The target is a bacterial glycosyl hydrolase family 31 C-terminal domain-containing protein.

Target sequence: MAHLHEQFSATILQLANESAHTGESIVRHMDYVFPHLGYANIKDQFMLGDSILVAPVLAQGAVTKTIHFPAGNWQGDDGSVVIGPKIAVVNAPIERLPWYRRLK

Starting binder sequence: QTANERIRKEFYKRAGKGERAGYEYLNEVLQGETGLPPIPLDEKTFEKLQEIRKNAKSPYQASSEMMAFSLDKMIEALKKRNQ

Predicted starting complex, target first:
Amino acid sequence: MAHLHEQFSATILQLANESAHTGESIVRHMDYVFPHLGYANIKDQFMLGDSILVAPVLAQGAVTKTIHFPAGNWQGDDGSVVIGPKIAVVNAPIERLPWYRRLK
Amino acid sequence: QTANERIRKEFYKRAGKGERAGYEYLNEVLQGETGLPPIPLDEKTFEKLQEIRKNAKSPYQASSEMMAFSLDKMIEALKKRNQ
């Protein structure tokens, strides 16, 4: 897990450097990046920048996660690809932080 | 007014009442944006945030880097909790 954590942390640091120049926050609510799609009340997933969706497993003991995917092709940390828009239930085995990068 | 500028201004307003209040504000912002549980501001975390604040090249860089550090620690704590 150290390798995956280091890769994710490096991405956060890169976004922090960009944020210093643009004034945009590193962390953004789903509704901020994808307005007017019914995301205003989503409290358990967020964006890193405009293109990385993160859906932490907040419910203790859960091994699945229900994720709201906006339109686009989303490549997950597990190698899967999800085509939005859709709501999908994904496997979240212990220690997985579900995150997805928007492809193009 | 950008989101980073709003966060920076509020951070320094609260930090004027005591530096811990500024760092707790960052916890509040991140918890609201991510749903992640807040991190405790133990001595090591407090010292790291102070170091970031003192060494940053600008107030925008400081606020961005403090947010990045806090987010990373929140994710680390969540992973430990879920084990």
């Amino acid at each position: 897990m150290a390798h995956l954590h280091e890769q994710f942390s490096a991405t956060i640091l890169q976004l922090a450097n960009e944020s210093a120049h643009t004034g945009e926050s590193i962390v953004r609510h789903m509704d901020y990046v994808f307005p007017h799609l019914g995301y205003a009340n989503i409290k358990d997933q967020f964006m890193l920048g405009d293109s990385i969706l993160v859906a932490p497993v907040l419910a203790q003991g859960a091994v699945t996660k229900t994720i709201h995917f906006p339109a686009g092709n989303w490549q997950g940390d597990d190698g899967s690809v999800v085509i939005g828009p859709k709501i999908a239930v994904v496997n979240a085995p212990i220690e997985r932080l579900p995150w997805y990068r928007r492809l193009k | 007014q950008t989101a980073n500028e709003r966060i920076r201004k509020e951070f320094y307003k609260r930090a004027g009442k005591g530096e811990r209040a500024g760092y707790e504000y960052l916890n509040e912002v991140l918890q609201g944006e991510t749903g992640l549980p807040p991190i405790p501001l133990d001595e090591k975390t407090f010292e790291k945030l102070q170091e970031i604040r003192k060494n940053a090249k600008s107030p925008y860089q400081a606020s961005s880097e403090m947010m990045a550090f806090s987010l990373d620690k929140m994710i680390e704590a969540l992973k430990k909790r879920n084990q």

All structures and changes in binding described here were predicted by a computer model, and none were measured.

The first variant, D72Y in the binder's helix 4, gave a predicted loss. The aspartate had hydrogen-bonded to target S9, whereas the tyrosine rested against target H5. Elsewhere, binder I75 lost its packing on target F8, and binder R81 lost its hydrogen bond to the backbone of target V57. A rigid, bulky ring may have fitted poorly here and disturbed the seating of the helix. The starting binder remained the working design.

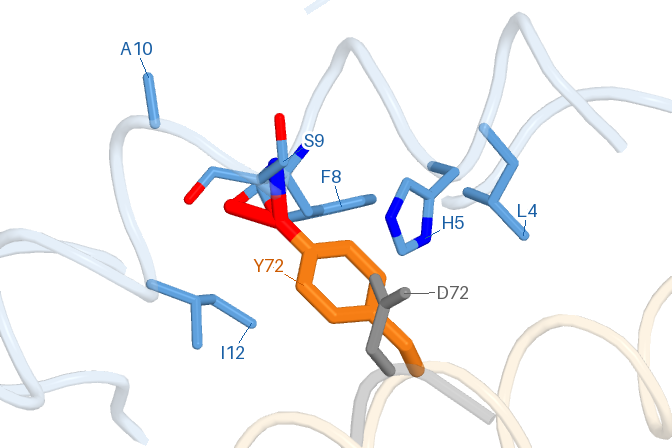
D72Y beside target H5, F8, S9 and I12, with the old side chain gray, the new one orange and target residues blue. Throughout, dashed lines are the polar contacts of just the one model drawn; only those that persist from model to model count as bonds in the text.

Q61P, earlier in the same helix, brought a large predicted loss and was dropped. The glutamine had hydrogen-bonded to target N17 and packed against target A20, but with proline the model could not place the binder reliably. Proline lacks the backbone NH used in helical hydrogen bonding, so it may have distorted the helix as well as removing those contacts.

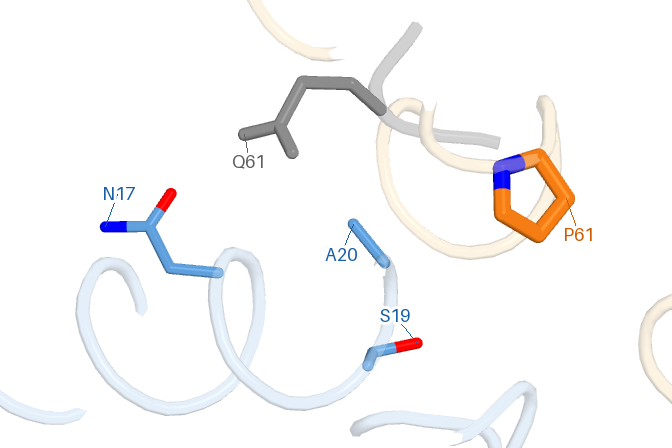
Q61P overlaid on the earlier pose, near target N17, S19 and A20.

With L78Y, near the end of helix 4, came a predicted gain. The leucine had packed against target P56 and L58. Tyrosine kept P56, traded L58 for L97, and hydrogen-bonded to the backbone of target V57 and R96. This site probably suited a ring that could cover nonpolar surface while its hydroxyl reached exposed loop backbone.

Other contacts shifted too. Binder R81 moved its hydrogen bonding from the backbone of target V57 and L58 to that of I94, and binder E33 lost its bond to the target H29 backbone. Binder T34 and Y60 picked up packing on target V27 and A20, respectively. This variant became the working design.

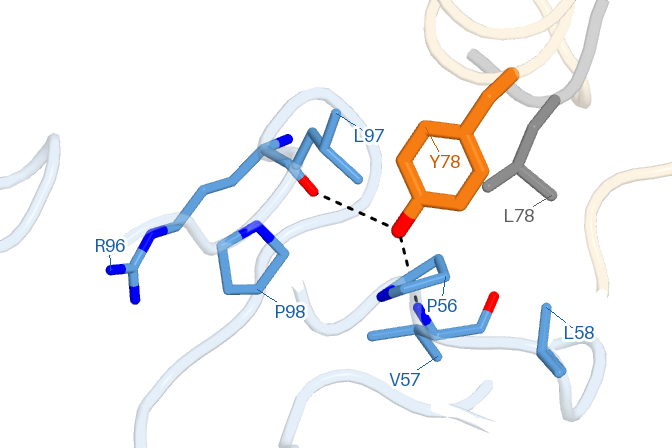
L78Y among target P56, V57, L58, R96 and L97.

The next variant combined L30M, T34Q, Y78R and N82I, and the result was a large predicted loss. No dependable pose emerged. In the working design, binder L30 in helix 2 had only grazed target V27, T34 had packed on target V27 and F46, and the loop residue N82 had rested on target I94. Replacing Y78 also exchanged a well-connected ring for a flexible, charged chain. That was a plausible cost, but this variant could not separate the mutations, and none was kept.

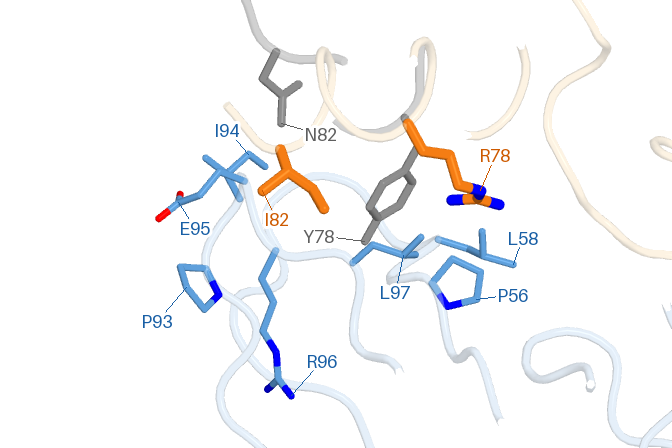
Y78R and N82I overlaid on the earlier pose, near target P56, I94, R96 and L97.

A large predicted loss followed L36Y, in the loop after helix 2. Leucine had packed against target P56, while tyrosine only brushed target L58. Binder Y78 added contact with target V57, but binder Y60 came away from target A20. The spot beside P56 seemed to suit a compact aliphatic side chain better than a long, flat ring, and L36 stayed.

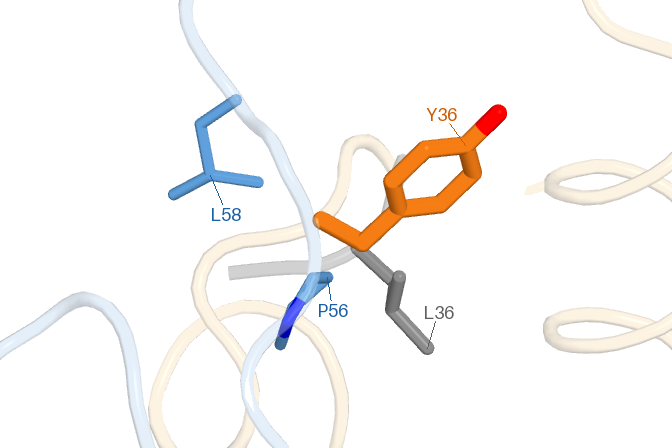
L36Y next to target P56 and L58.

R81E, in the binder's C-terminal loop, registered a predicted loss. Arginine had both packed on target I94 and hydrogen-bonded to its backbone, whereas glutamate made no lasting contact with the target. Binder I75 also lost target F8. Arginine offers a long reach and can donate hydrogen bonds to backbone carbonyls, which a shorter carboxylate cannot do. That difference probably mattered, and R81 was retained.

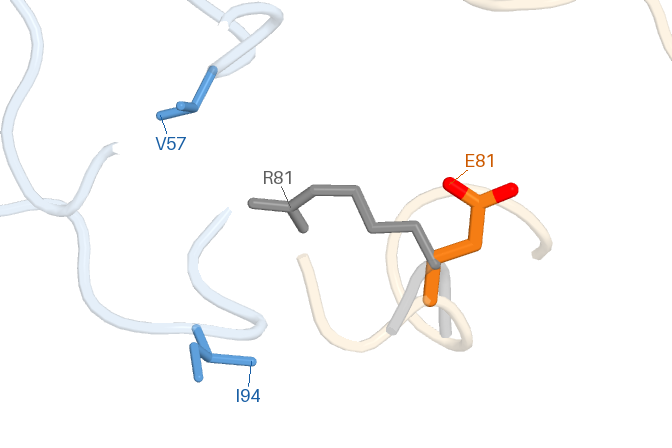
R81E near target V57 and I94.

Together, N4Y, T34L, G35F and L36I produced a large predicted loss. Binder N4, in helix 1, had hydrogen-bonded to target S19 and G23 and packed on G23. Binder T34 and L36 had covered target V27, F46 and P56, with G35 just skimming target K43 and L58. The variant had no trustworthy pose, so its new contacts were unknown. Added bulk and the loss of a flexible glycine could have disrupted the turn out of helix 2, though no single mutation could be blamed. The set was discarded.

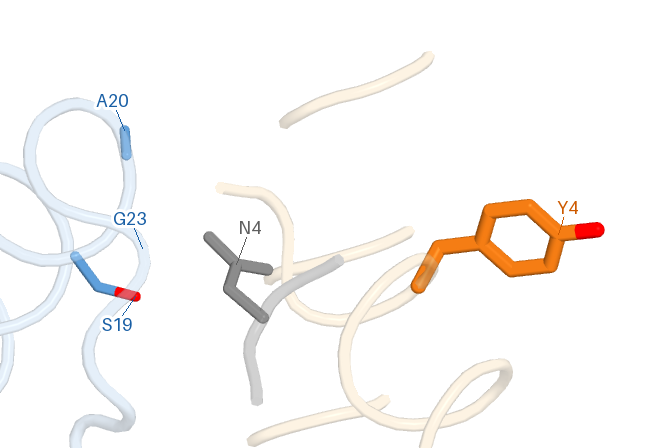
N4Y overlaid on the earlier pose, beside target S19, A20 and G23.

Pairing T34D with Q61M led to a large predicted loss, and the working design was unchanged. The binder's placement was again uncertain. Aspartate put a charge where threonine had met the nonpolar target residues V27 and F46, while methionine could not reproduce glutamine's hydrogen bond to target N17. Either mutation, or both, might have been responsible.

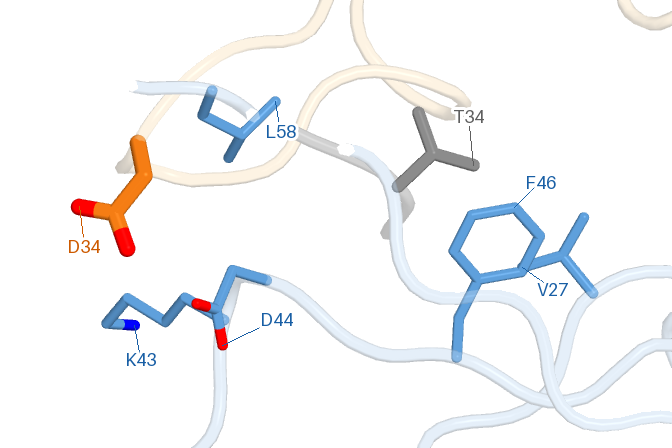
T34D overlaid on the earlier pose, near target V27, K43, D44 and F46.

T34Q was then tested alone, giving a large predicted loss. Even this single mutation left the model unable to settle on a pose, so it could have been enough to sink the earlier combination containing it. Threonine's short, branched side chain apparently fitted against target V27 and F46 in a way that a longer polar amide could not. T34 was kept.

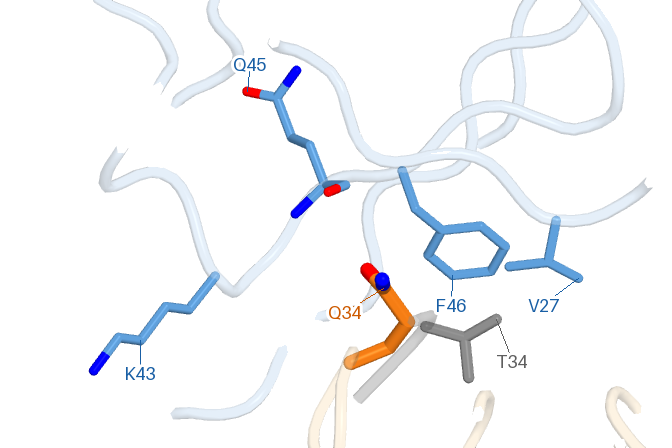
T34Q beside target V27, K43, Q45 and F46.

The combination of D72E and N82P yielded a predicted gain and became the working design. Glutamate gave up the hydrogen bond to target S9 and packed on target I12, presumably helped by its extra methylene. Proline had only a faint contact with target I94, where asparagine had packed, but neighboring binder Q83 took up that surface. Binder S64 also gained a hydrogen bond to the target A16 backbone. Better reach at 72 or a stiffer tail at 82 could have explained the gain. Either way, the bond to S9 was dispensable.

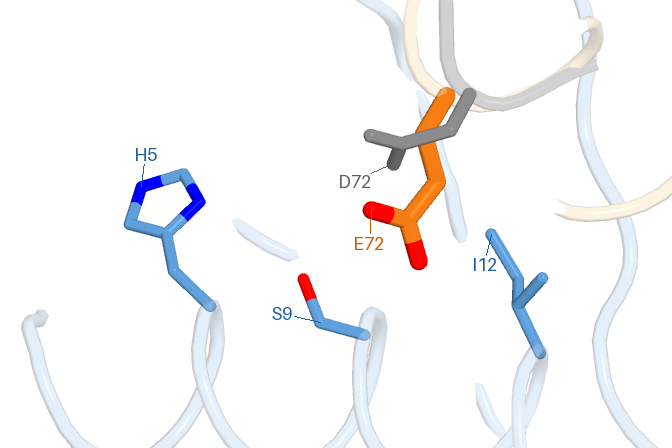
D72E near target H5, S9 and I12.

T2S, N4T, Y60E and E72M, made together, delivered a predicted gain. Serine in the N-terminal loop only grazed target G23, where threonine had packed. Binder T4 lost the asparagine's bonds to target S19, but still engaged G23 and added packing on target S25. Binder E60 rested on target A20 as tyrosine had, and M72 extended the packing from target I12 to L13.

A flexible, nonpolar methionine was a reasonable match for that hydrophobic pair, although its contribution was not isolated. Binder Q61 lost its hydrogen bond to target N17, suggesting that this bond was not essential. All four mutations entered the working design.

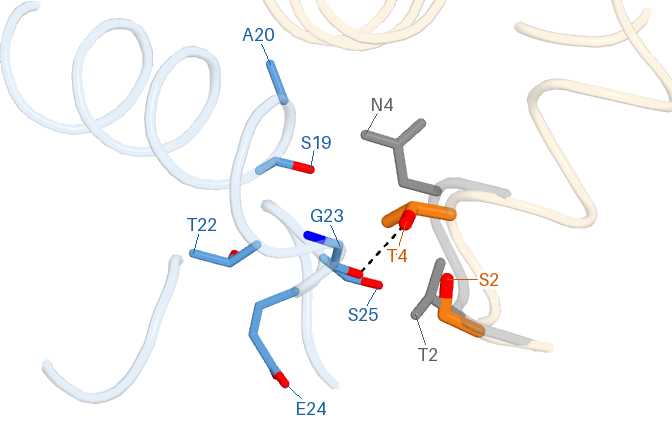
N4T and T2S beside target S19, G23, E24 and S25.

Q83S, at the binder's C-terminus, left predicted binding essentially unchanged. Glutamine had packed on target I94, while the smaller serine made only glancing contact with target Q60 and I94. The terminal side chain therefore seemed to contribute little, and the working design kept Q83.

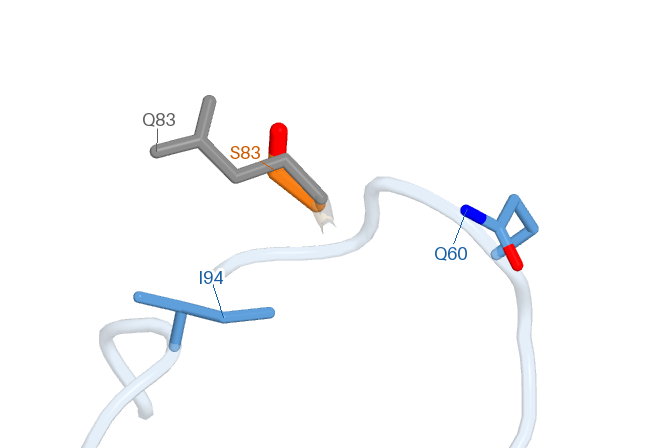
Q83S near target Q60 and I94.

For L71W, in the middle of helix 4, the outcome was a large predicted loss. Leucine had packed on target I12, and tryptophan reached V27, F46 and L48 as well. Binder S2 and T4 gained hydrogen bonds to target G23 and S19, respectively. However, T4 lost target S25, and binder E60 and Q61 both lost target A20. The big ring may have wedged the helix out of position, so that broader local contact came at the expense of the overall fit. The mutation was rejected.

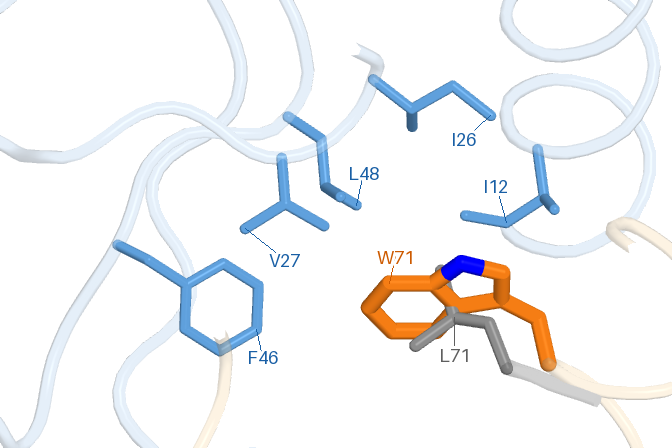
L71W among target I12, I26, V27, F46 and L48.

E60N with L71K incurred a large predicted loss and was not carried forward. No reliable pose showed what replaced the packing of binder E60 on target A20 or of L71 on target I12. Burying lysine's charge among hydrophobic residues seemed the likelier problem, since position 60 had accommodated both tyrosine and glutamate, but the two mutations were not tested separately.

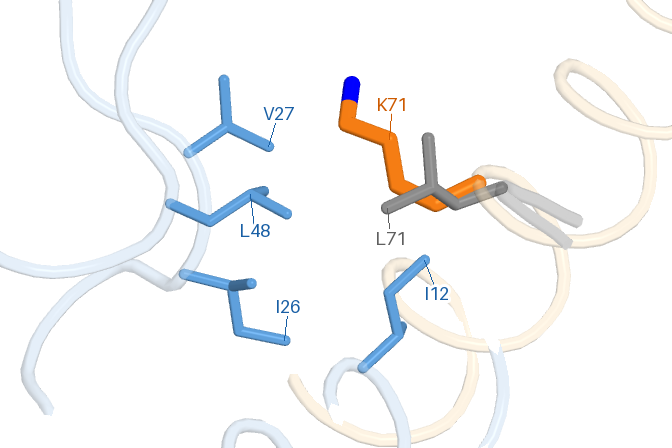
L71K overlaid on the earlier pose, among target I12, I26, V27 and L48.

A variant carrying E33I, G35F, A68V and L71V showed a large predicted loss. Binder I33 spread from target V27 onto R28 and H29, F35 packed on target K43, and V68 turned light contacts with target I12 and A16 into firmer packing. The shorter V71, though, left target I12 and only skimmed V27. Binder T34 lost target V27 and binder Q61 lost target A20, among other shifts. The new contacts may not have compensated for loosening established ones, although the cause could not be assigned to one mutation. The working design stood.

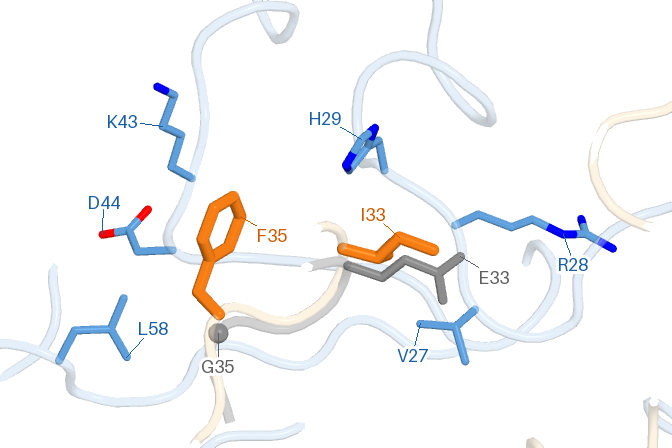
E33I and G35F near target V27, R28, H29 and K43.

Y78I and R81I together caused a large predicted loss and were set aside. Isoleucine at 78 only lightly touched target P56, V57 and L58, giving up tyrosine's packing and backbone hydrogen bonds. Isoleucine at 81 held no steady contact in place of arginine's grip on target I94. Binder M72 did gain contact with target S9. In line with the single mutations at these positions, the target's loops appeared to favor long side chains with hydrogen-bond donors over short hydrophobic ones.

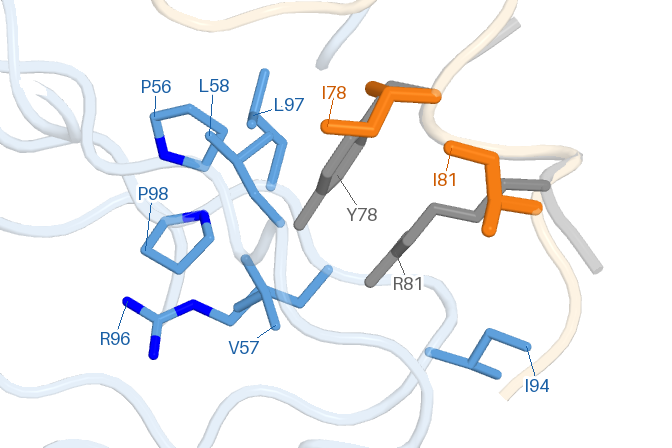
Y78I and R81I near target P56, V57, I94, R96 and L97.

The best design overall was the working design established by T2S, N4T, Y60E and E72M. Relative to the start, it carried T2S, N4T, Y60E, D72M, L78Y and N82P, with a large predicted gain and a confidently modelled interface.

Final binder sequence: QSATERIRKEFYKRAGKGERAGYEYLNEVLQGETGLPPIPLDEKTFEKLQEIRKNAKSPEQASSEMMAFSLMKMIEAYKKRPQ

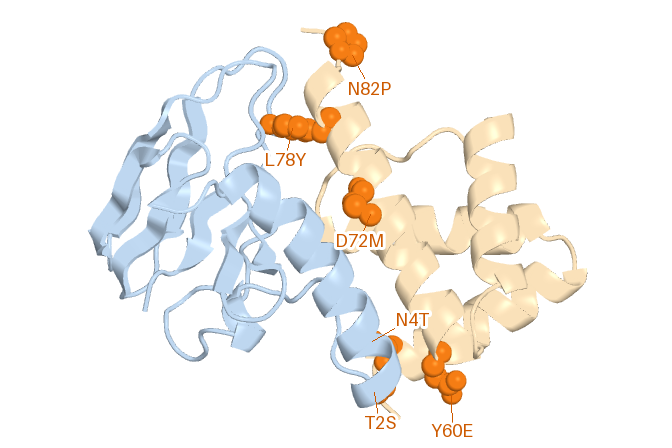
The final complex, with the target pale blue, the binder pale orange and side chains that differ from the start as orange spheres.

For this target, the predictions favored a binder whose helix 4 lay along the hydrophobic surface with closely matched side chains. Leucine suited binder position 71 against target I12, while M72 covered target I12 and L13, and I75 met target F8 and L97. Earlier in the helix, binder E60, Q61 and S64 sat against target A20, with the small serine also bonding to the backbone of A16 and A20. At the other end, the models preferred packing combined with backbone hydrogen bonds: tyrosine at 78 against target P56, V57, R96 and L97, and arginine at 81 against target I94. L78Y was the only gain traced to a single mutation.

Outside that helix and its tail, the predictions favored a short, branched threonine at binder position 34 against target V27 and F46, and leucine at 36 against target P56. Binder T4 supplied contact with target G23 and S25, while position 83 tolerated a smaller residue. They disfavored large aromatic rings at 36, 71 and 72, proline at 61, glutamine at 34 and glutamate at 81. Less certainly, because the evidence came from combined mutations, they also argued against charge at 34 or 71, a shorter side chain at 71, and phenylalanine in place of G35.